A tyrosine on one of the target's helices is the landmark of this site, with several antibody side chains gathered around it. The target is a DUF5678 domain-containing protein from the Microgenomates group, possibly just one domain of it. Every structure and binding verdict here comes from computation, not experiment.

Target sequence: MTTKKKLSNYQYFLKADTSGYEGQWIAIADAKIVDHGRKADTVYYRVKKKYPGSDISLAKIPREGDLIYDLF

Starting antibody Fv: VH: QVQLVQSGAEVKKPGASVKVSCKASGYTFTDHSLHWVRQAPGQGLEWMGTIDPDDGDTNYAQKFQGRVSMTRDTSTSTVYMELSSLRYEDTAVYYCARVRDLNYYIILTGGAFSFLYWGQGTLVTVSS VL: QSVLTQPASVSGSPGQSITISCTGTSSDVGLFNSVSWYQQHPGKAPKLMIYENSKRPSGVSSRFSGSKSGNTASLTISGLQAEDEADYYCFSSRISEPSVFGGGTKLTVL

Computed backbone of the complex, before any changes:
């Protein structure tokens, strides 16, 4: 069920090493980082094509000193 | 103010191709992807694909793979959608659209994009 | 295949509240899915009314509200007015290509 996979992506994200992705969007599918880039919709559709059966989670990784604006 | 202005209506025969343009203004053209959505008469909206104008990278809906080609011209801030091997069921209004600006540092729901900006639509009629 | 299901039509009288539903699987309209709603008058491009389940873009009346419970997203229009007569579409972007938009709901104001 996709709900379990989404919770797994979120649980993975909480523990993930995101160094090197500052200022970028990352895509998480099947509890691993699978892609990244500056434009969220571009990254999403690229990953959806590669992982059509997977739930995809996106996150923008802040740069040091960035304000955390909104988590949802 | 973001504006998307599309080319005029087209009438085509089955088997032909059509190329629809979408000229963007009011923002930095290469900073946002453009999407194409069509609507057959009396039917709902159908997403066709997207192009990243920065590098020309495209992603097409599986239904249109092999028949659709999206390109851009950064000097005129214009995106083109070409649909080939036209059939009667390709008769539709074709829209270009851009997503709203995203100001979140994290999105937990994958791909929750919303199209805030739309072109006026281009009617393509396929008839013999 | 996953399909976002909307009622074909809904009607109400001026001043009433109406609700339009959008139902899918948990993959389409689940806990973590984000739903948007579009209004379309005849001959016009769609207009974004609700994004991220319940948020309104600038310039959209507070008479429009969105919610999501279980695998169903809902658009509620309170204080119904003649100008609300239009087609309404839900959208979720994580779905297979054929089910990206709901089938649409025609709202008639009687």
């Amino acid at each position: 069920m996709t709900t379990k996979k989404k919770l797994s992506n979120y649980q993975y994200f909480l523990k993930a090493d995101t160094s090197g992705y500052e200022g970028q969007w990352i895509a998480i599918a099947d509890a691993k980082i699978v892609d990244h880039g500056r434009k969220a919709d571009t990254v999403y559709y690229r990953v959806k094509k590669k992982y059509p059966g997977s739930d995809i989670s996106l996150a923008k990784i802040p740069r040091e000193g960035d304000l955390i604006y909104d988590l949802f | 103010q973001v504006q998307l202005v599309q080319s005029g209506a087209e009438v085509k025969k089955p088997g032909a191709s059509v190329k629809v343009s979408c000229k963007a203004s009011g923002y930095t053209f290469t900073d946002h992807s453009l999407h194409w959505v069509r609507q057959a008469p009396g039917q709902g909206l159908e997403w066709m694909g997207t192009i990243d104008p920065d590098d020309g990278d495209t992603n097409y809906a599986q239904k249109f793979q092999g028949r659709v080609s999206m390109t851009r011209d950064t000097s005129t801030s214009t995106v083109y959608m070409e649909l080939s091997s036209l059939r009667y069921e390709d008769t539709a209004v074709y829209y270009c659209a851009r997503v709203r600006d995203l100001n979140y540092y994290i999105i937990l729901t994958g791909g929750a994009f919303s199209f805030l900006y739309w072109g006026q639509g281009t009617l393509v009629t396929v008839s013999s | 295949q996953s399909v976002l299901t909307q009622p074909a039509s809904v009607s109400g009288s001026p001043g009433q509240s109406i609700t339009i539903s959008c139902t899918g699987t948990s993959s389409d309209v689940g806990l973590f899915n984000s739903v948007s709603w579009y209004q379309q008058h005849p001959g016009k491009a769609p207009k974004l009314m609700i994004y991220e389940n319940s948020k309104r873009p600038s310039g959209v009346s507070s008479r429009f509200s969105g919610s999501k419970s279980g695998n169903t997203a809902s658009l509620t229009i309170s204080g119904l007015q003649a100008e609300d007569e239009a087609d309404y579409y839900c959208f979720s972007s994580r779905i297979s290509e054929p089910s990206v938009f709901g089938g649409g709901t025609k709202l008639t104001v009687l």

Numbering runs sequentially along each chain. Antibody residues are marked HC (heavy chain) or LC (light chain), and unmarked residues are the target's. The landmark is Y45, which initially touches HC H35, W47, T50, N59 and F113. Each round is compared with the working design, the best so far.

## Round 1: HC 33 and 57

True or false: HC S to R at position 33, with HC D to S at position 57, would favor binding.

Prediction: False; it would disfavor binding. HC S33 hydrogen-bonds to T42, and HC D57 forms a salt bridge with R46. The variant has no reliable pose, but adding positive charge and removing negative charge plausibly suits this basic patch poorly.

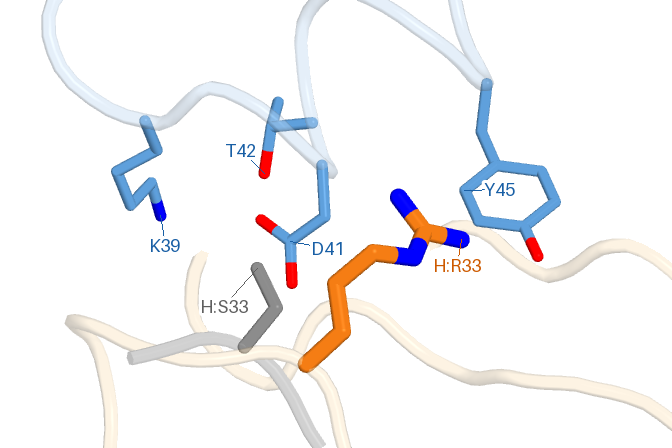
HC S to R at position 33 beside K39, D41, T42 and Y45, with the old side chain gray, the new one orange and target residues blue. Dashes in these pictures mark polar contacts in a single prediction; the text counts only contacts that most of the models share.

## Round 2: HC 33, LC 93

Would HC S to L at position 33, with LC S to V at position 93, bind less well than the working design?

Prediction: Yes, less well. Leucine cannot replace the side-chain hydrogen bond from HC S33 to T42, while LC S93 only grazes Y45. With no dependable pose, the cause stays uncertain.

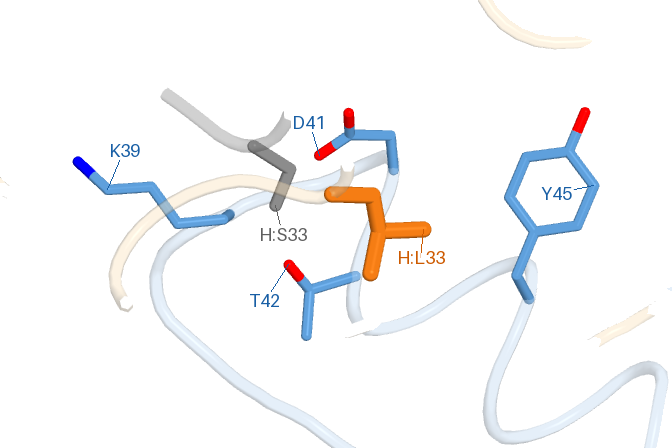
HC S to L at position 33 near K39, D41, T42 and Y45.

## Round 3: HC 50, 57, 99 and 111

Is this HC set a gain, a loss or neutral: T to V at position 50, D to G at 57, V to S at 99 and G to K at 111?

Prediction: A loss. Glycine gives up the salt bridge to R46, and lysine may crowd Y44, which HC G111 brushes. The other positions originally touch Y45 and D41. The variant's pose is unresolved, so no single change can be blamed.

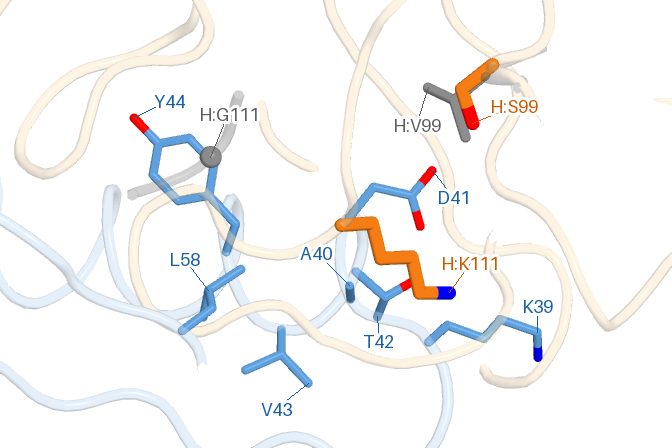
HC G to K at position 111 and V to S at 99, laid onto the earlier pose near D41 and Y44.

## Round 4: HC 105, LC 32

Does HC Y to V at position 105, with LC F to I at position 32, improve binding?

Prediction: No, it's roughly neutral. HC V105 keeps P62 but loses D66 and I68, and LC I32 lets go of K6 and L7. These aromatic contacts seem dispensable. The starting design remains the working design.

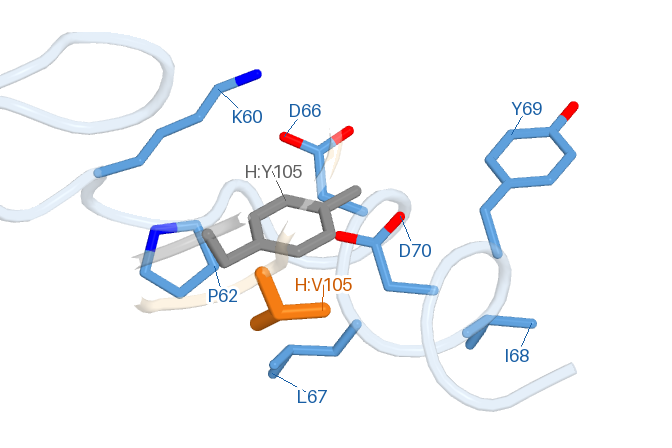
HC Y to V at position 105 near P62, D66 and I68.

## Round 5: HC 31, 106 and 107, LC 26

Is it neutral to combine HC D to Y at position 31, I to W at 106 and I to M at 107 with LC S to L at 26?

Prediction: No, it's detrimental. HC I106 rests against L71, and the others make only glancing contacts. Added bulk may be the trouble, but there is no trustworthy pose to show it.

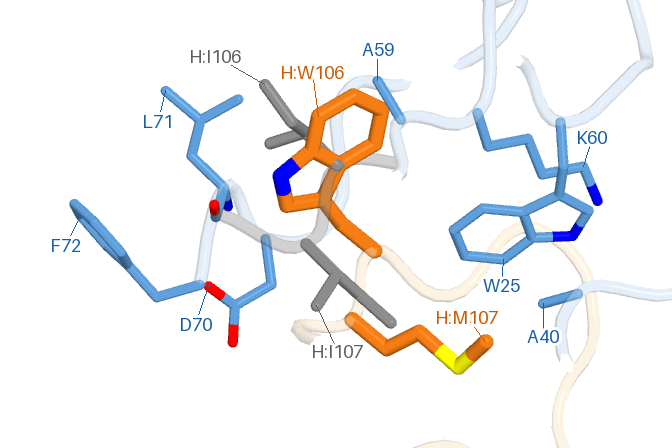
HC I to W at position 106 and I to M at 107, laid onto the earlier pose near W25, A59 and L71.

## Round 6: HC 107, LC 94

Is HC I to F at position 107, with LC R to T at position 94, likely to strengthen binding?

Prediction: Yes, likely. HC I107 only skims S57, L58 and A59, whereas phenylalanine nestles against N9, Y10, F13 and S57, a partly aromatic surface suited to a ring. LC T94 trades a faint touch on Y44 for a backbone hydrogen bond to K48. Either may help, and both enter the working design.

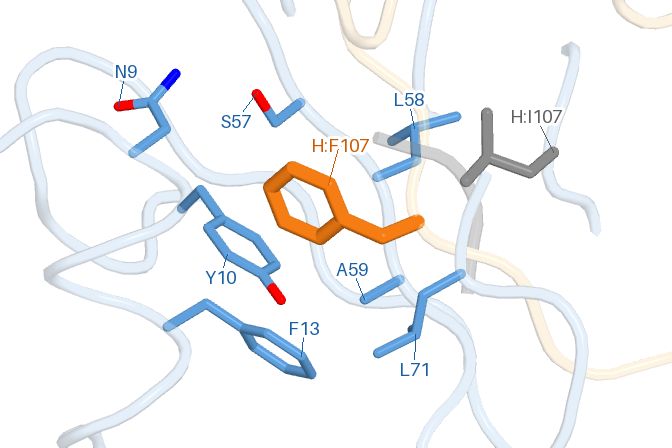
HC I to F at position 107 among N9, Y10, F13 and S57.

## Round 7: HC 54, 57, 104 and 106

True or false: HC D to E at positions 54 and 57, Y to P at 104 and I to V at 106 would together favor binding.

Prediction: True. Glutamate keeps the charge and reaches farther. HC E54 pairs with R38 as well as K39, and HC E57 pairs with R46, where the aspartate had shifted to K49. HC P104 sits more firmly on K60, while HC V106 gives up W25. Better charge pairing is a plausible but unisolated cause. All four changes carry forward.

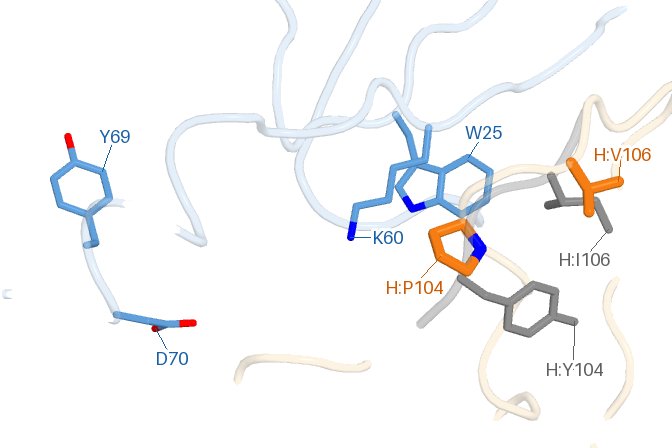
HC I to V at position 106 and Y to P at 104 near W25 and K60.

## Round 8: HC 33 and 54

Would HC S to P at position 33, with HC E to F at position 54, bind less well?

Prediction: Yes, far less well. No credible pose emerges. Proline lacks the hydroxyl that bonds to T42, and phenylalanine cannot form salt bridges with R38 and K39, so both may contribute.

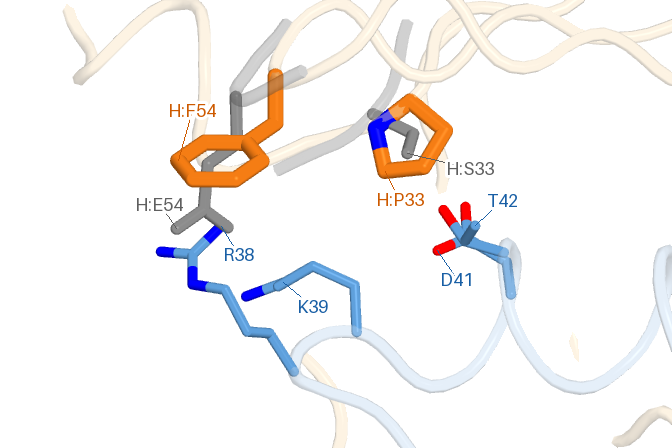
HC S to P at position 33 and E to F at 54 near R38, K39 and T42.

## Round 9: HC 105 and 113

Gain, loss or neutral: HC Y to T at position 105, with HC F to W at position 113?

Prediction: A loss. HC T105 leaves P62. HC W113 keeps phenylalanine's packing on A40, D41, Y44, Y45 and L58 and adds a hydrogen bond to Y45, but LC S93 loses its bond to Y44. Since HC 105 tolerated valine earlier, the larger ring is the likelier cause.

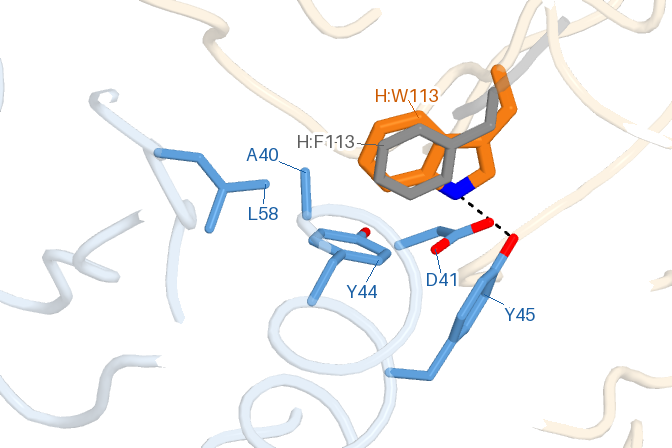
HC F to W at position 113 among A40, D41, Y44, Y45 and L58.

## Round 10: HC 54 and 113

Does HC E to R at position 54, with HC F to D at position 113, improve binding?

Prediction: No, it makes binding much worse. The pose is uncertain, but both changes risk repulsion. Arginine would face R38 and K39, and aspartate would replace a well-packed ring beside D41.

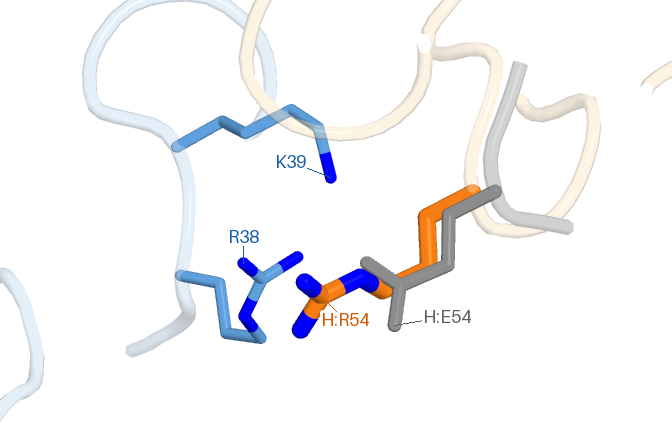
HC E to R at position 54, laid onto the earlier pose beside R38 and K39.

## Round 11: HC 99 and 105

Is HC V to M at position 99, with HC Y to L at position 105, neutral for binding?

Prediction: Yes, about neutral. HC M99 presses more closely on D41, while HC L105 leaves P62 and brushes W25 and K60. Again tyrosine seems optional here. Neither change is kept.

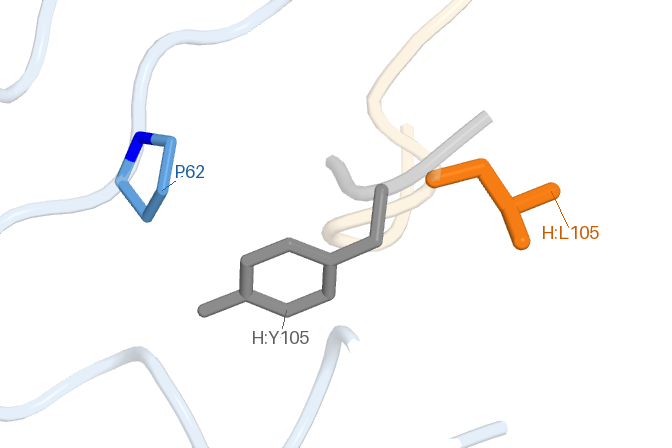
HC Y to L at position 105 near P62.

## Round 12: HC 102, LC 98

Is HC L to V at position 102, with LC P to N at position 98, likely to strengthen binding?

Prediction: No, it probably weakens it. HC V102 still meets W25. LC P98 lies against Y45 and K48, whereas asparagine only grazes Y44 and K48. Losing proline's compact nonpolar ring is the more visible cost.

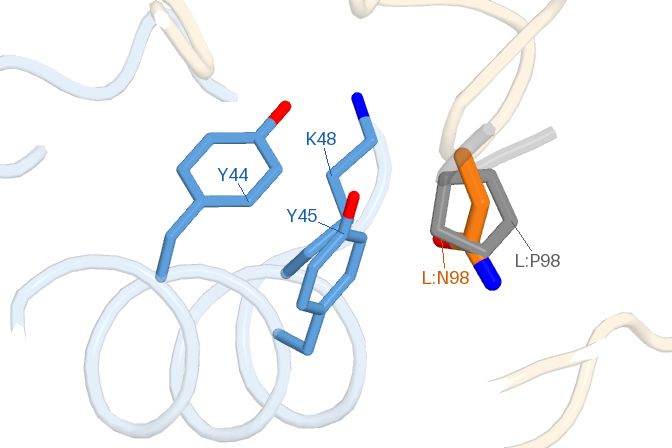
LC P to N at position 98 near Y44, Y45 and K48.

## Round 13: HC 31 and 35

True or false: HC D to E at position 31, with HC H to M at position 35, would favor binding.

Prediction: False; binding would be about the same. HC E31 drops a salt bridge to R38, and HC M35 loses histidine's contacts with D41 and Y45. HC S33 switches its hydrogen bond from T42 to D41, which hardly explains why the losses cost so little. The working design stands.

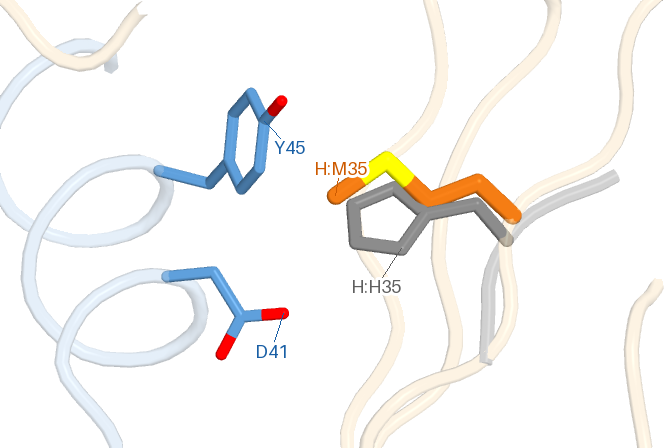
HC H to M at position 35 near D41 and Y45.

## Round 14: HC 57, 102 and 103, LC 94

Would HC E to L at position 57, L to I at 102 and N to S at 103, with LC T to R at 94, bind less well?

Prediction: Yes, far less well. HC L57 touches R46 but cannot pair with its charge. LC R94 moves its backbone bond from K48 to Y44, and HC F113 slips off L58. Contacts at HC 102 and 103 with W25 persist, so the lost salt bridge and the reversal at LC 94 are the likelier causes.

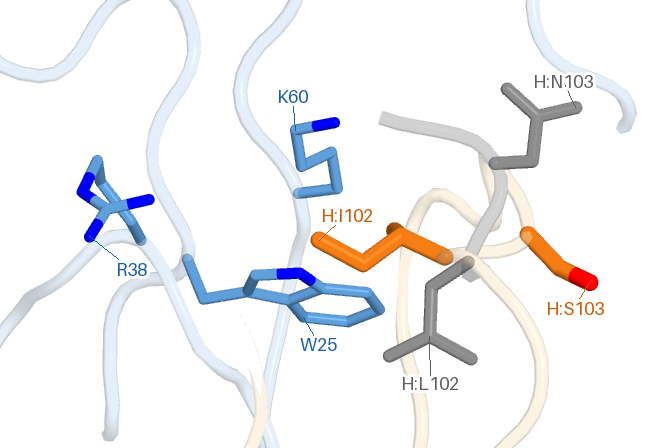
HC L to I at position 102 and N to S at 103 near W25, with the old binder laid onto the new pose.

## Round 15: HC 108 and 113

Gain, loss or neutral: HC L to I at position 108, with HC F to Y at position 113?

Prediction: A large loss. HC L108 lies on W25 and L58 and bonds to the backbone of L58. Isoleucine's branching could disturb this, or the added hydroxyl at HC 113 may not fit. No firm pose settles the question.

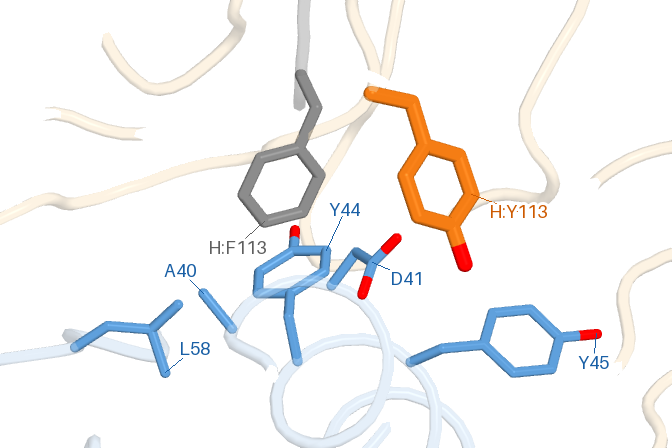
HC F to Y at position 113 among A40, D41, Y44, Y45 and L58.

## Round 16: HC 108, LC 95

Does HC L to Y at position 108, with LC I to R at position 95, improve binding?

Prediction: Yes, greatly. HC Y108 keeps W25 and the backbone bond to L58, while its side chain now meets F72 instead of L58. Nearby, HC F107 reaches I28 and HC Y105 gains a backbone bond with D70, though HC G110 loses one with I56. LC 95 barely meets K48 and P52 before or after, so aromatic packing is the likelier source of the gain. Both changes carry forward.

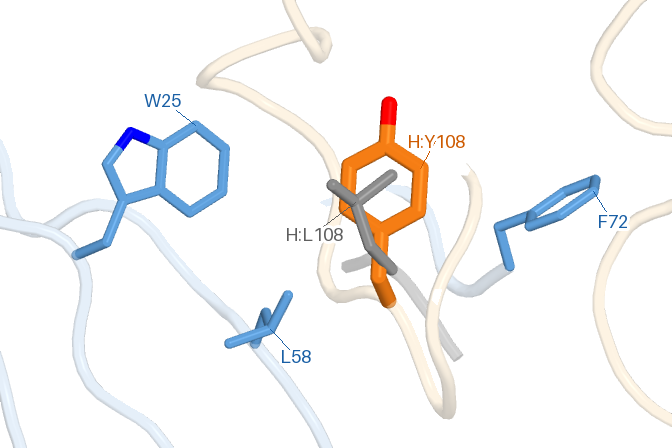
HC L to Y at position 108 near W25, L58 and F72.

## Round 17: HC 52, 59, 109 and 111

Is this HC set neutral: D to N at position 52, N to R at 59, T to R at 109 and G to L at 111?

Prediction: No, it's strongly detrimental. HC N52 reduces the salt bridge with K39 to a hydrogen bond, HC R59 loses the bond to the backbone of Y45, and HC R109 stops packing on F72. HC L111 gains Y44 and Y45 but may crowd the site, as HC H35 loses D41 and Y45. The blame cannot be divided.

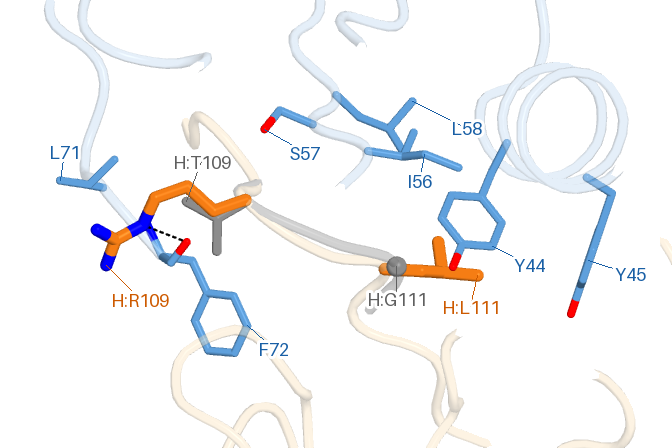
HC T to R at position 109 and G to L at 111 near Y44, Y45, L71 and F72.

## What the target wants

The best design combines the changes from rounds 6, 7 and 16 and is predicted to bind far better than the start.

Final Fv: VH: QVQLVQSGAEVKKPGASVKVSCKASGYTFTDHSLHWVRQAPGQGLEWMGTIDPEDGETNYAQKFQGRVSMTRDTSTSTVYMELSSLRYEDTAVYYCARVRDLNPYVFYTGGAFSFLYWGQGTLVTVSS VL: QSVLTQPASVSGSPGQSITISCTGTSSDVGLFNSVSWYQQHPGKAPKLMIYENSKRPSGVSSRFSGSKSGNTASLTISGLQAEDEADYYCFSSTRSEPSVFGGGTKLTVL

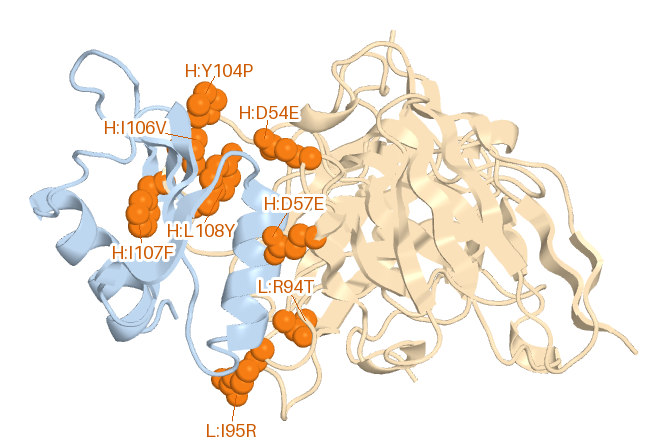
The final complex, with the target pale blue, the binder pale orange and changed side chains as orange spheres.

The predictions favor acids at HC 52, 54 and 57, facing R38, K39 and R46. They favor aromatic rings in the third HC loop: HC F107 against Y10, F13 and I28, HC Y108 against W25 and F72, and HC F113 beside Y44 and L58. That loop also makes backbone bonds with L58, D70 and F72. Compact residues appear to suit the helix, with HC S33 bonding to T42, LC P98 against Y45 and glycine at HC 111. HC 35 and the side chain at HC 105 seem more forgiving.

Because every variant combines changes, these preferences are inferences. The predictions argue against removing or reversing the charges at HC 52, 54 and 57, enlarging HC 33 or 111, and replacing HC F113, even with another aromatic.